# Lecture Notes: Designing a Minibinder Against a Mixed Greasy and Charged Surface

This target site poses two chemical problems side by side. One part is a greasy surface built from loop residues, which calls for nonpolar contact. The other is a strand region where positive and negative side chains sit close together, so a charge that suits one neighbor may repel the next. A small binder must serve both with one compact fold.

The target is a hydrogenase expression/formation C-terminal domain-containing protein from Alphaproteobacteria, and the binder is a minibinder of 68 residues.

Target sequence: MTADGATPTLYDISTGMAMSLMQEIAERLGILAEGGEPHAIDLLGIPMSKRDRDELEAMLGRGEVEVTLDVAGASRLWETQYSGVWWIRHFGEGERVASERIEIVPVPEILSAHRLDMAAAARRLSDELAQANEPIPQEESAHV

Starting design: GKVELLSMTKKTWTDLNGKTQVAYQGDFVYTDDDGEEEFEYVFALNPDRPITEEEAKKAFEEYAKRLQ

Here is the predicted structure of the unmutated complex.
């Protein structure tokens, strides 16, 4: 039985998905710019070939902001060349890509401080300042 | 560097024409010469017909070779 080697391109077939996603992004960015709701596109839920993926990346490009978060479940995110359009990749335990999405939002929520973390930080800071203001034994002044 | 296929996941859905579509997600790790790892995924698919697991395995083997 002879299997001719034509199948290697199954990861590299263009399906037109990149252009379809760009049209959705443009519509959602327009809505966001007028004060509408943020939106997200789940790239893991939309099978795209490597070629589709590369085309989307090339069309979105890179903007000025890139962030790496190295805590449990590392994340990489960057602003595209379109303000308010973000590419976000999250790695799960075992370091596989656990999620990947395009967010159409002024700033992704993953970058925001959480209320409970802020409350704990406020308490810690207040305690540190109270300690810094505790009286220090005064040495006797020599002169003026 | 070194490329390794970590897993394959079958994805099945019904397109706008009511036709069953099949793709496979391949999860990969690249390890460069300094031992640094980078994780990636890619889909193998054919828009004209469902593909088999064996076809996807072959496609991912070819993909990994191109990365070497």
């Amino acid at each position: 039985m002879t299997a001719d080697g034509a199948t290697p391109t199954l990861y590299d077939i263009s399906t037109g998905m990149a252009m379809s996603l760009m049209q959705e992004i443009a519509e959602r960015l327009g809505i966001l710019a007028e004060g509408g709701e943020p939106h997200a596109i789940d790239l893991l839920g939309i099978p795209m070939s490597k070629r589709d993926r590369d085309e989307l990346e090339a069309m979105l490009g890179r903007g000025e902001v890139e962030v790496t978060l190295d805590v449990a479940g590392a994340s990489r995110l960057w602003e595209t060349q379109y303000s308010g359009v973000w590419w976000i990749r999250h790695f799960g335990e075992g370091e596989r890509v656990a999620s990947e999405r395009i967010e159409i939002v002024p700033v992704p929520e993953i970058l925001s401080a959480h209320r409970l973390d802020m409350a704990a930080a406020a308490r810690r800071l207040s305690d540190e300042l109270a300690q810094a203001n505790e009286p220090i034994p005064q040495e006797e002044s020599a002169h003026v | 560097g070194k490329v390794e296929l970590l897993s394959m996941t079958k994805k099945t859905w019904t397109d706008l024409n009511g036709k069953t579509q099949v793709a496979y997600q391949g999860d990969f790790v690249y390890t460069d010469d300094d031992g640094e790892e980078e994780f990636e995924y890619v889909f193998a698919l054919n828009p004209d017909r469902p593909i088999t697991e064996e076809e996807a395995k072959k496609a991912f083997e070819e993909y990994a070779k191109r990365l070497q």

Structures and effects on binding alike are computed by a prediction model, so treat them as reasonable guesses and not as measurements.

In the starting model, the binder's third strand runs through the middle of the interface. Its E40 forms a salt bridge with target R89, Y41 reaches L44, R53, V97 and E100, and F43 covers P47 and M48. The loop that follows places L45, P47 and I51 near target L10, I13 and S49. On the binder's helix, Y63 and R66 meet target Y11. On its first strand, W13 lies against target P47 and S7 hydrogen-bonds to R96.

Each mutant below is compared with the parent, meaning the best design so far.

## E40R and E62W

The parent is the starting design. E40, on strand 3, holds a salt bridge with target R89. E62, on the helix, only grazes target Y11. The mutations turn E40 into a positive arginine and E62 into a large aromatic tryptophan.

The double mutant is strongly disfavored by the calculation, and the parent stays. The model finds no placement it trusts, so there are no new contacts to read. A likely factor is charge: R40 would face R89, positive against positive. The share due to E62W is unknown.

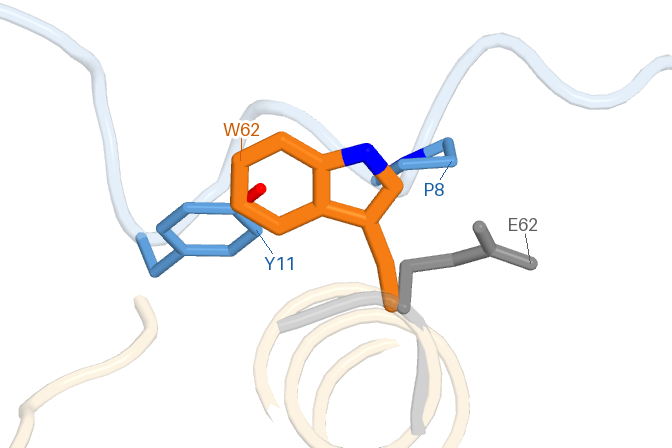
Close-up of E62W laid onto the parent's pose, with the old side chain gray, the new one orange, and target residues P8 and Y11 blue. Only one of the repeated predictions is pictured each time, with dashes for its possible hydrogen bonds; the text goes by what most predictions agree on, which may be fewer bonds.

## W13Y and N46Y

W13, on strand 1, covers target P47. N46, in the loop after strand 3, has only marginal contact with target L10 and I13. Both become tyrosine, which trims one aromatic residue and adds another.

The calculation strongly disfavors this pair as well, and the starting design remains the parent. The binder is not placed with confidence. The bulk of Y46 beside the loop may be hard to fit, but the two mutations are not separated here.

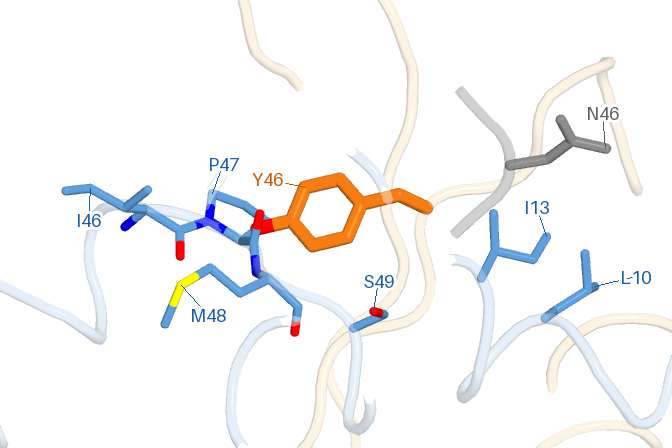
Close-up of N46Y laid onto the parent's pose, with target residues L10, I13, I46, P47, M48 and S49.

## F39Y and N46Y

F39, on strand 3, rests against target F91 and E95. F39Y adds a hydroxyl to that ring, while N46Y again puts an aromatic ring at the lightly engaged loop position.

Again the mutant is strongly disfavored, with no reliable pose, and the parent is unchanged. N46Y is common to this mutant and the previous one, which makes it a suspect. It has not been tested alone, so the suspicion stays unproven.

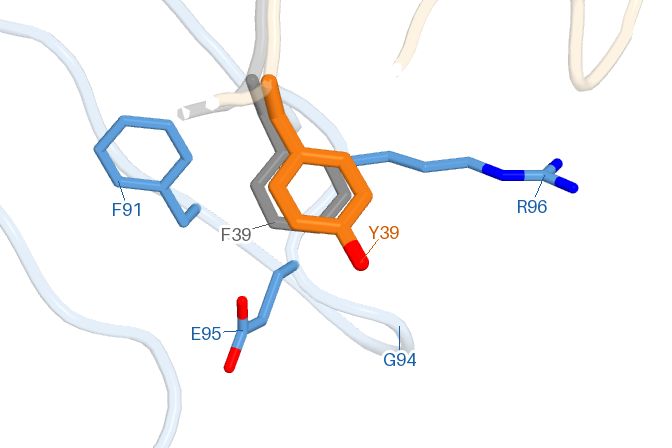
Close-up of F39Y, with target residues F91, G94, E95 and R96.

## F39Y and E40D

F39Y now comes with a different partner. E40, the salt-bridge partner of target R89, becomes aspartate, which keeps the negative charge on a shorter side chain.

This double mutant is favored by the calculation and becomes the new parent, carrying Y39 and D40. D40 now forms salt bridges with both R53 and R89 of the target. Y39 keeps its contact with E95 but no longer rests against F91. Elsewhere, the backbone of Y41 gains a hydrogen bond to R53, and A59 meets L10. The second salt bridge plausibly helps, though the pair cannot be divided into separate contributions.

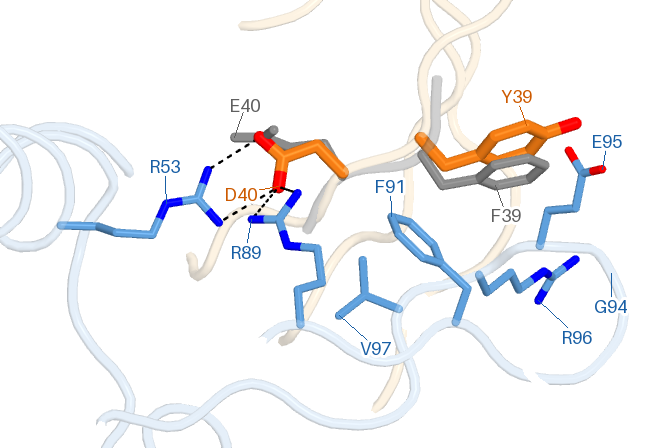
Close-up of F39Y and E40D, with target residues R53, R89, F91, G94, E95, R96 and V97.

## I51L and E62R

I51, in the loop leading to the helix, sits against target L10. I51L keeps it greasy but changes its shape. E62R reverses the charge at the helix position that grazes Y11.

The mutant is disfavored, by a plain margin and not a drastic one, so the parent keeps I51 and E62. L51 still meets L10, and R62 hydrogen-bonds to the backbone of target T7. L45 gains contact with M48, while A44 loses L10. These contacts do not explain the decline. They are a reminder that an added hydrogen bond need not improve the predicted ranking.

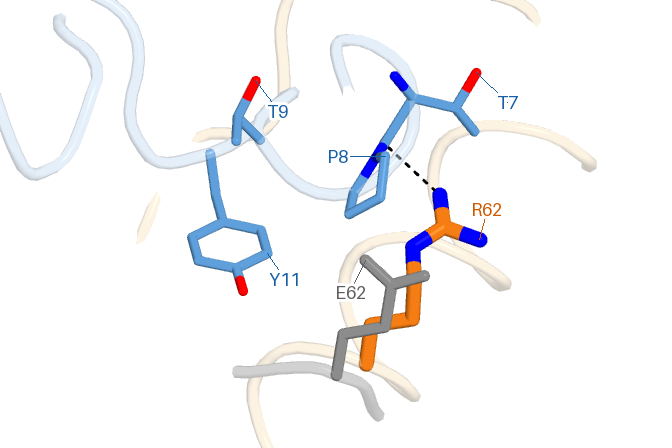
Close-up of E62R, with target residues T7, P8, T9 and Y11.

## I51N and E55A

Position 51 now receives a polar asparagine in place of the isoleucine that covers L10. E55, on the helix and only just within reach of L10, is cut back to alanine.

The calculation strongly disfavors the mutant, and the parent stands. No confident complex emerges. Placing a polar side chain against the greasy L10 is a reasonable suspect, although E55A changes at the same time.

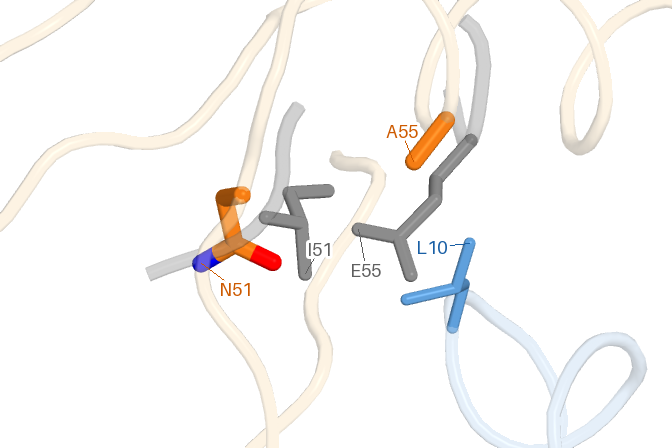
Close-up of I51N and E55A, with target residue L10.

## F43W

F43, on strand 3, lies over target L44, P47 and M48. This single mutation enlarges the ring to that of tryptophan while keeping it aromatic.

F43W is strongly disfavored, and F43 stays in the parent. The model loses its confident placement. Because nothing else changes, the effect belongs to this mutation. The extra size is the likely problem, since the greasy, aromatic character is retained.

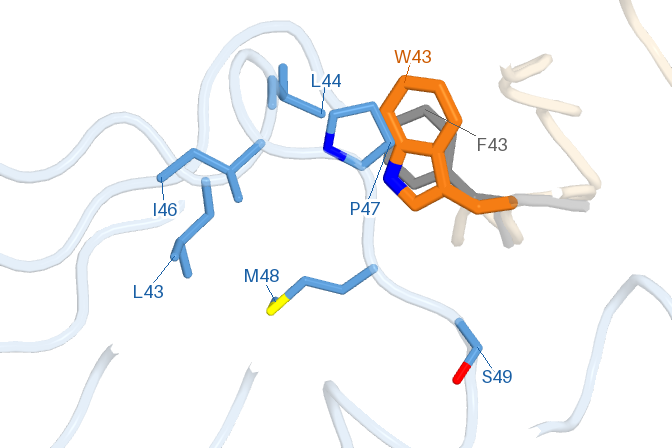
Close-up of F43W, with target residues L43, L44, I46, P47, M48 and S49.

## Y39W and Y41E

Y39 touches target E95. Y41 is more heavily engaged: it lies against L44, R53, V97 and E100, and hydrogen-bonds to R53 through its backbone and to E100. The mutations make position 39 a tryptophan and position 41 a negative glutamate.

The result is strongly disfavored, without a dependable pose, and both tyrosines remain in the parent. E41 would give up an aromatic surface and bring a negative charge near target E100, a plausible cause of trouble. Y39W may contribute too.

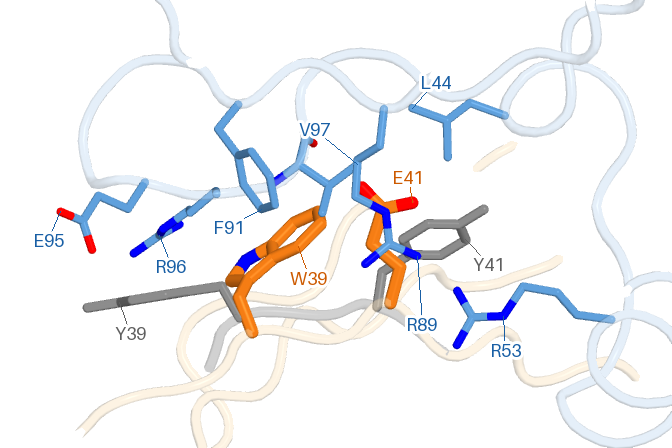
Close-up of Y41E and Y39W laid onto the parent's pose, with target residues L44, R53, R89, F91, E95, R96 and V97.

## L45A

L45 pairs with target L10 through a backbone-to-backbone hydrogen bond, and its side chain rests on S49. L45A leaves the backbone in place but removes most of the side chain.

This single mutation is strongly disfavored, so the parent retains L45. The backbone hydrogen bond survives and A45 touches L10, yet the binder shifts. P47 loses I13 and T15, and I51 loses L10, while R66 gains a salt bridge with D12. The lost greasy bulk probably matters: neither the preserved hydrogen bond nor the new salt bridge makes up for it in the prediction.

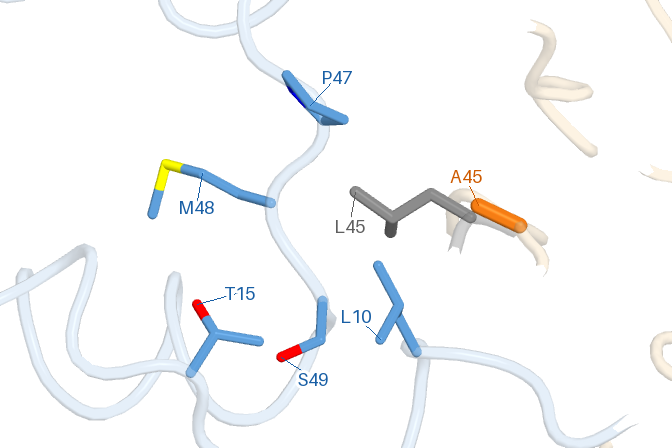
Close-up of L45A, with target residues L10, T15, P47, M48 and S49.

## Q25N and D40L

Q25, on strand 2, has slight contact with target L44 and V97. Q25N shortens it. D40, which bridges R53 and R89, becomes a neutral, greasy leucine.

The double mutant is strongly disfavored, and the parent keeps Q25 and D40. The pose is not trustworthy. L40 cannot form either salt bridge, which likely leaves two target arginines without their partner. The effect of Q25N is not isolated.

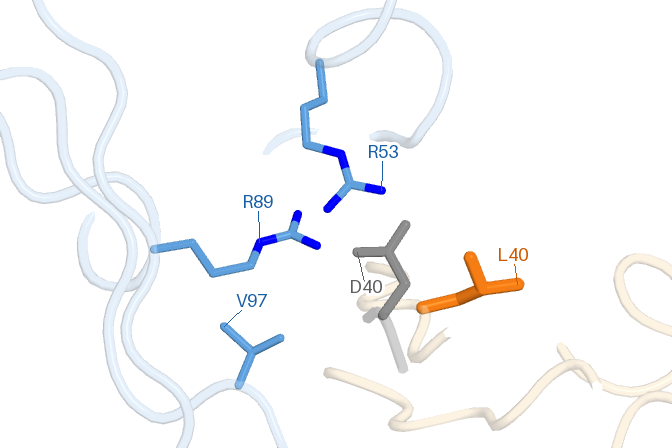
Close-up of D40L laid onto the parent's pose, with target residues R53, R89 and V97.

## Y63M and R66F

These helix residues both meet target Y11: Y63 rests against it and R66 hydrogen-bonds to it. The mutations replace an aromatic ring with flexible methionine and a charged side chain with greasy phenylalanine.

The calculation disfavors the mutant, though less severely than many others, and the parent is retained. M63 still covers Y11, but F66 has only slight contact and cannot replace the side-chain hydrogen bond. That loss may contribute. Y41 also loses its packing against R53, and A59 loses L10, despite a new salt bridge between binder E38 and target R76.

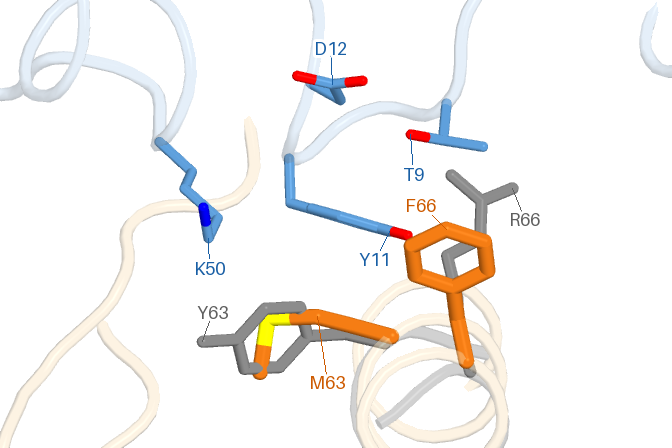
Close-up of Y63M and R66F, with target residues T9, Y11, D12 and K50.

## S7Y and L45E

S7, on strand 1, hydrogen-bonds to target R96, and S7Y makes it much larger. L45, with its backbone link to L10 and its side chain on S49, becomes a charged glutamate.

The mutant is strongly disfavored and has no settled pose, so S7 and L45 stay. A charge in place of L45's greasy side chain is a likely contributor, in keeping with the response to L45A. S7Y cannot be judged separately.

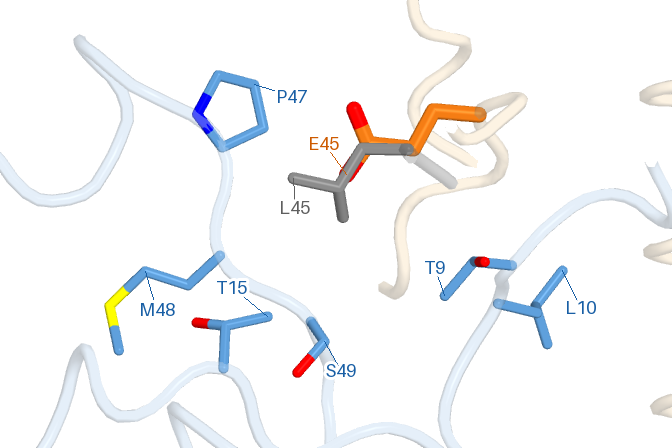
Close-up of L45E, with target residues T9, L10, T15, P47, M48 and S49.

## W13Y

W13Y returns, this time alone and on a parent that carries Y39 and D40. The tryptophan covers target P47; tyrosine is smaller and has a hydroxyl.

The mutation is favored by the calculation, and Y13 joins the parent. Y13 keeps the contact with P47. L16 gains target M17, and L45 trades S49 for P47 and M48, while Y41 loses its packing against R53. A smaller aromatic residue evidently can serve here, but these mixed changes do not fully explain the gain.

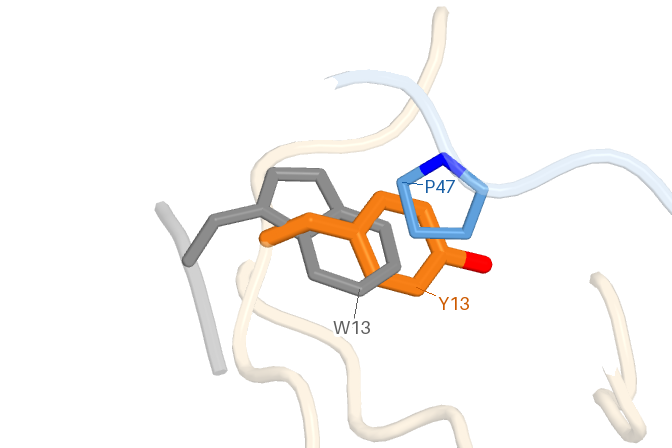
Close-up of W13Y, with target residue P47.

## Q25R and F43M

Q25 has only slight contact with target L44, and Q25R gives it a longer, positive side chain. F43, against L44, P47 and M48, becomes methionine, which is greasy and flexible but not aromatic.

This pair is favored, and the parent now carries R25 and M43 as well as Y13, Y39 and D40. R25 hydrogen-bonds to the backbone of V97, although it sits near the like-charged R96. M43 moves to S49 and forms a backbone-to-backbone hydrogen bond with K50. Y13 gains G45 and I46, and Q21 gains P47. In exchange, L6 and S7 lose R96, and L16 loses M17. The new hydrogen bonds may help, but credit stays with the pair.

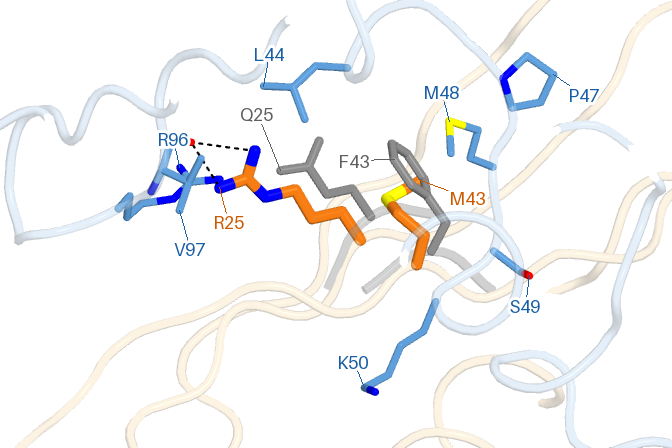
Close-up of F43M and Q25R, with target residues L44, P47, M48, S49, K50, R96 and V97.

## D40F and Y63V

D40 holds salt bridges with target R53 and R89, and D40F replaces its charge with a large aromatic ring. Y63, against Y11 and K50, shrinks to valine.

The mutant is strongly disfavored, and D40 and Y63 remain. No confident placement is found. Loss of the negative charge beside two arginines is a likely cause, and the loss of Y63's ring may add to it.

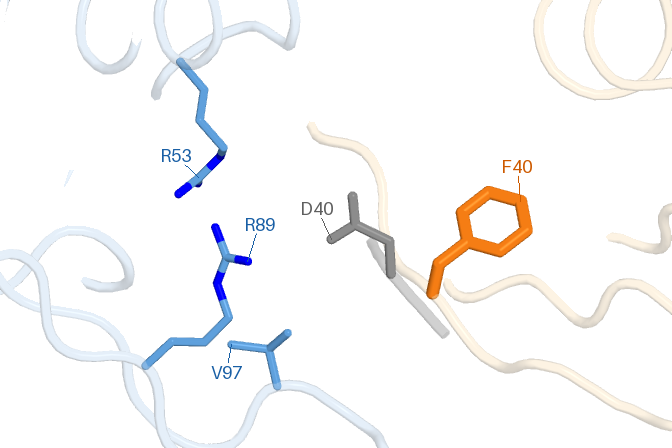
Close-up of D40F, with target residues R53, R89 and V97.

## V42D and I51Y

V42, on strand 3, lies against target Y11 and K50, and V42D makes it small and negative. I51, over L10, becomes a bulkier, more polar tyrosine.

The calculation strongly disfavors this mutant, and the parent is unchanged. The model cannot place it confidently. D42 gives up greasy contact with Y11, and its opposite charge to K50 does not rescue the design. Y51 may be too large, but the two effects are not separated.

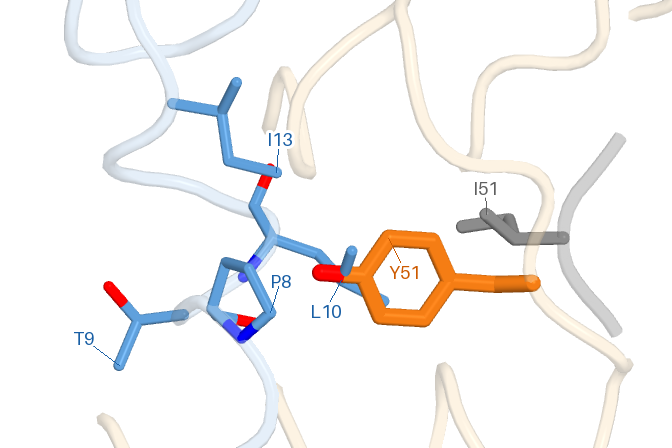
Close-up of I51Y laid onto the parent's pose, with target residues P8, T9, L10 and I13.

## The Best Design

The overall best is the parent from Q25R and F43M. It carries W13Y, Q25R, F39Y, E40D and F43M, and the calculation strongly favors it over the starting design.

Final design: GKVELLSMTKKTYTDLNGKTQVAYRGDFVYTDDDGEEEYDYVMALNPDRPITEEEAKKAFEEYAKRLQ

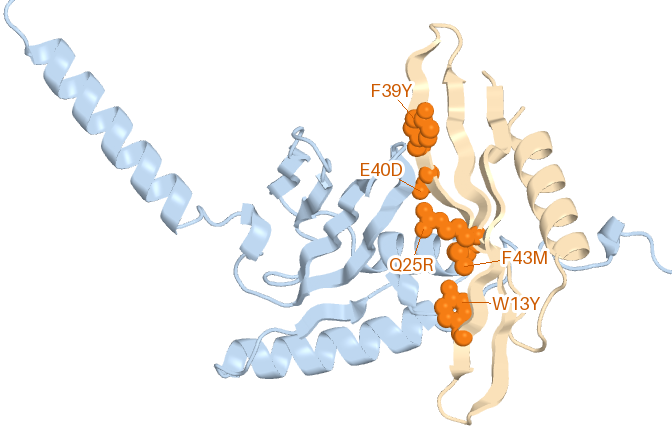
The whole final complex, with the target pale blue, the binder pale orange, and side chains that differ from the start shown as orange spheres.

## What This Target Wants from a Binder

The predictions favor a negative side chain at binder position 40, facing target R53 and R89. Aspartate appears in the favored pair, while arginine, leucine and phenylalanine all appear in strongly disfavored mutants, each with a second mutation. Next to it, keep Y41, whose contacts span L44, R53, V97 and E100; glutamate there fares badly in a pair. Position 39 accepts tyrosine in the right company.

The greasy surface calls for fitted side chains, not simply larger ones. L45 has the clearest support, because alanine alone is strongly disfavored. Keep I51 against L10: leucine, asparagine and tyrosine all occur in disfavored pairs. At position 43, tryptophan alone is strongly disfavored, whereas methionine succeeds alongside Q25R. At position 13, tyrosine alone improves on tryptophan. V42 is best left greasy beside Y11 and K50, on the evidence of one pair.

On the helix, Y63 and R66 are sensible to keep for their contacts with Y11, though their separate contributions are unresolved. Position 25 can use arginine to reach the backbone of V97, even near R96. Avoid removing the negative charge at 40, placing charge at 45, or adding bulk at 43. Be cautious with tyrosine at 46, which occurs only in strongly disfavored pairs. These are the preferences of a model, and whether the final design binds remains unknown.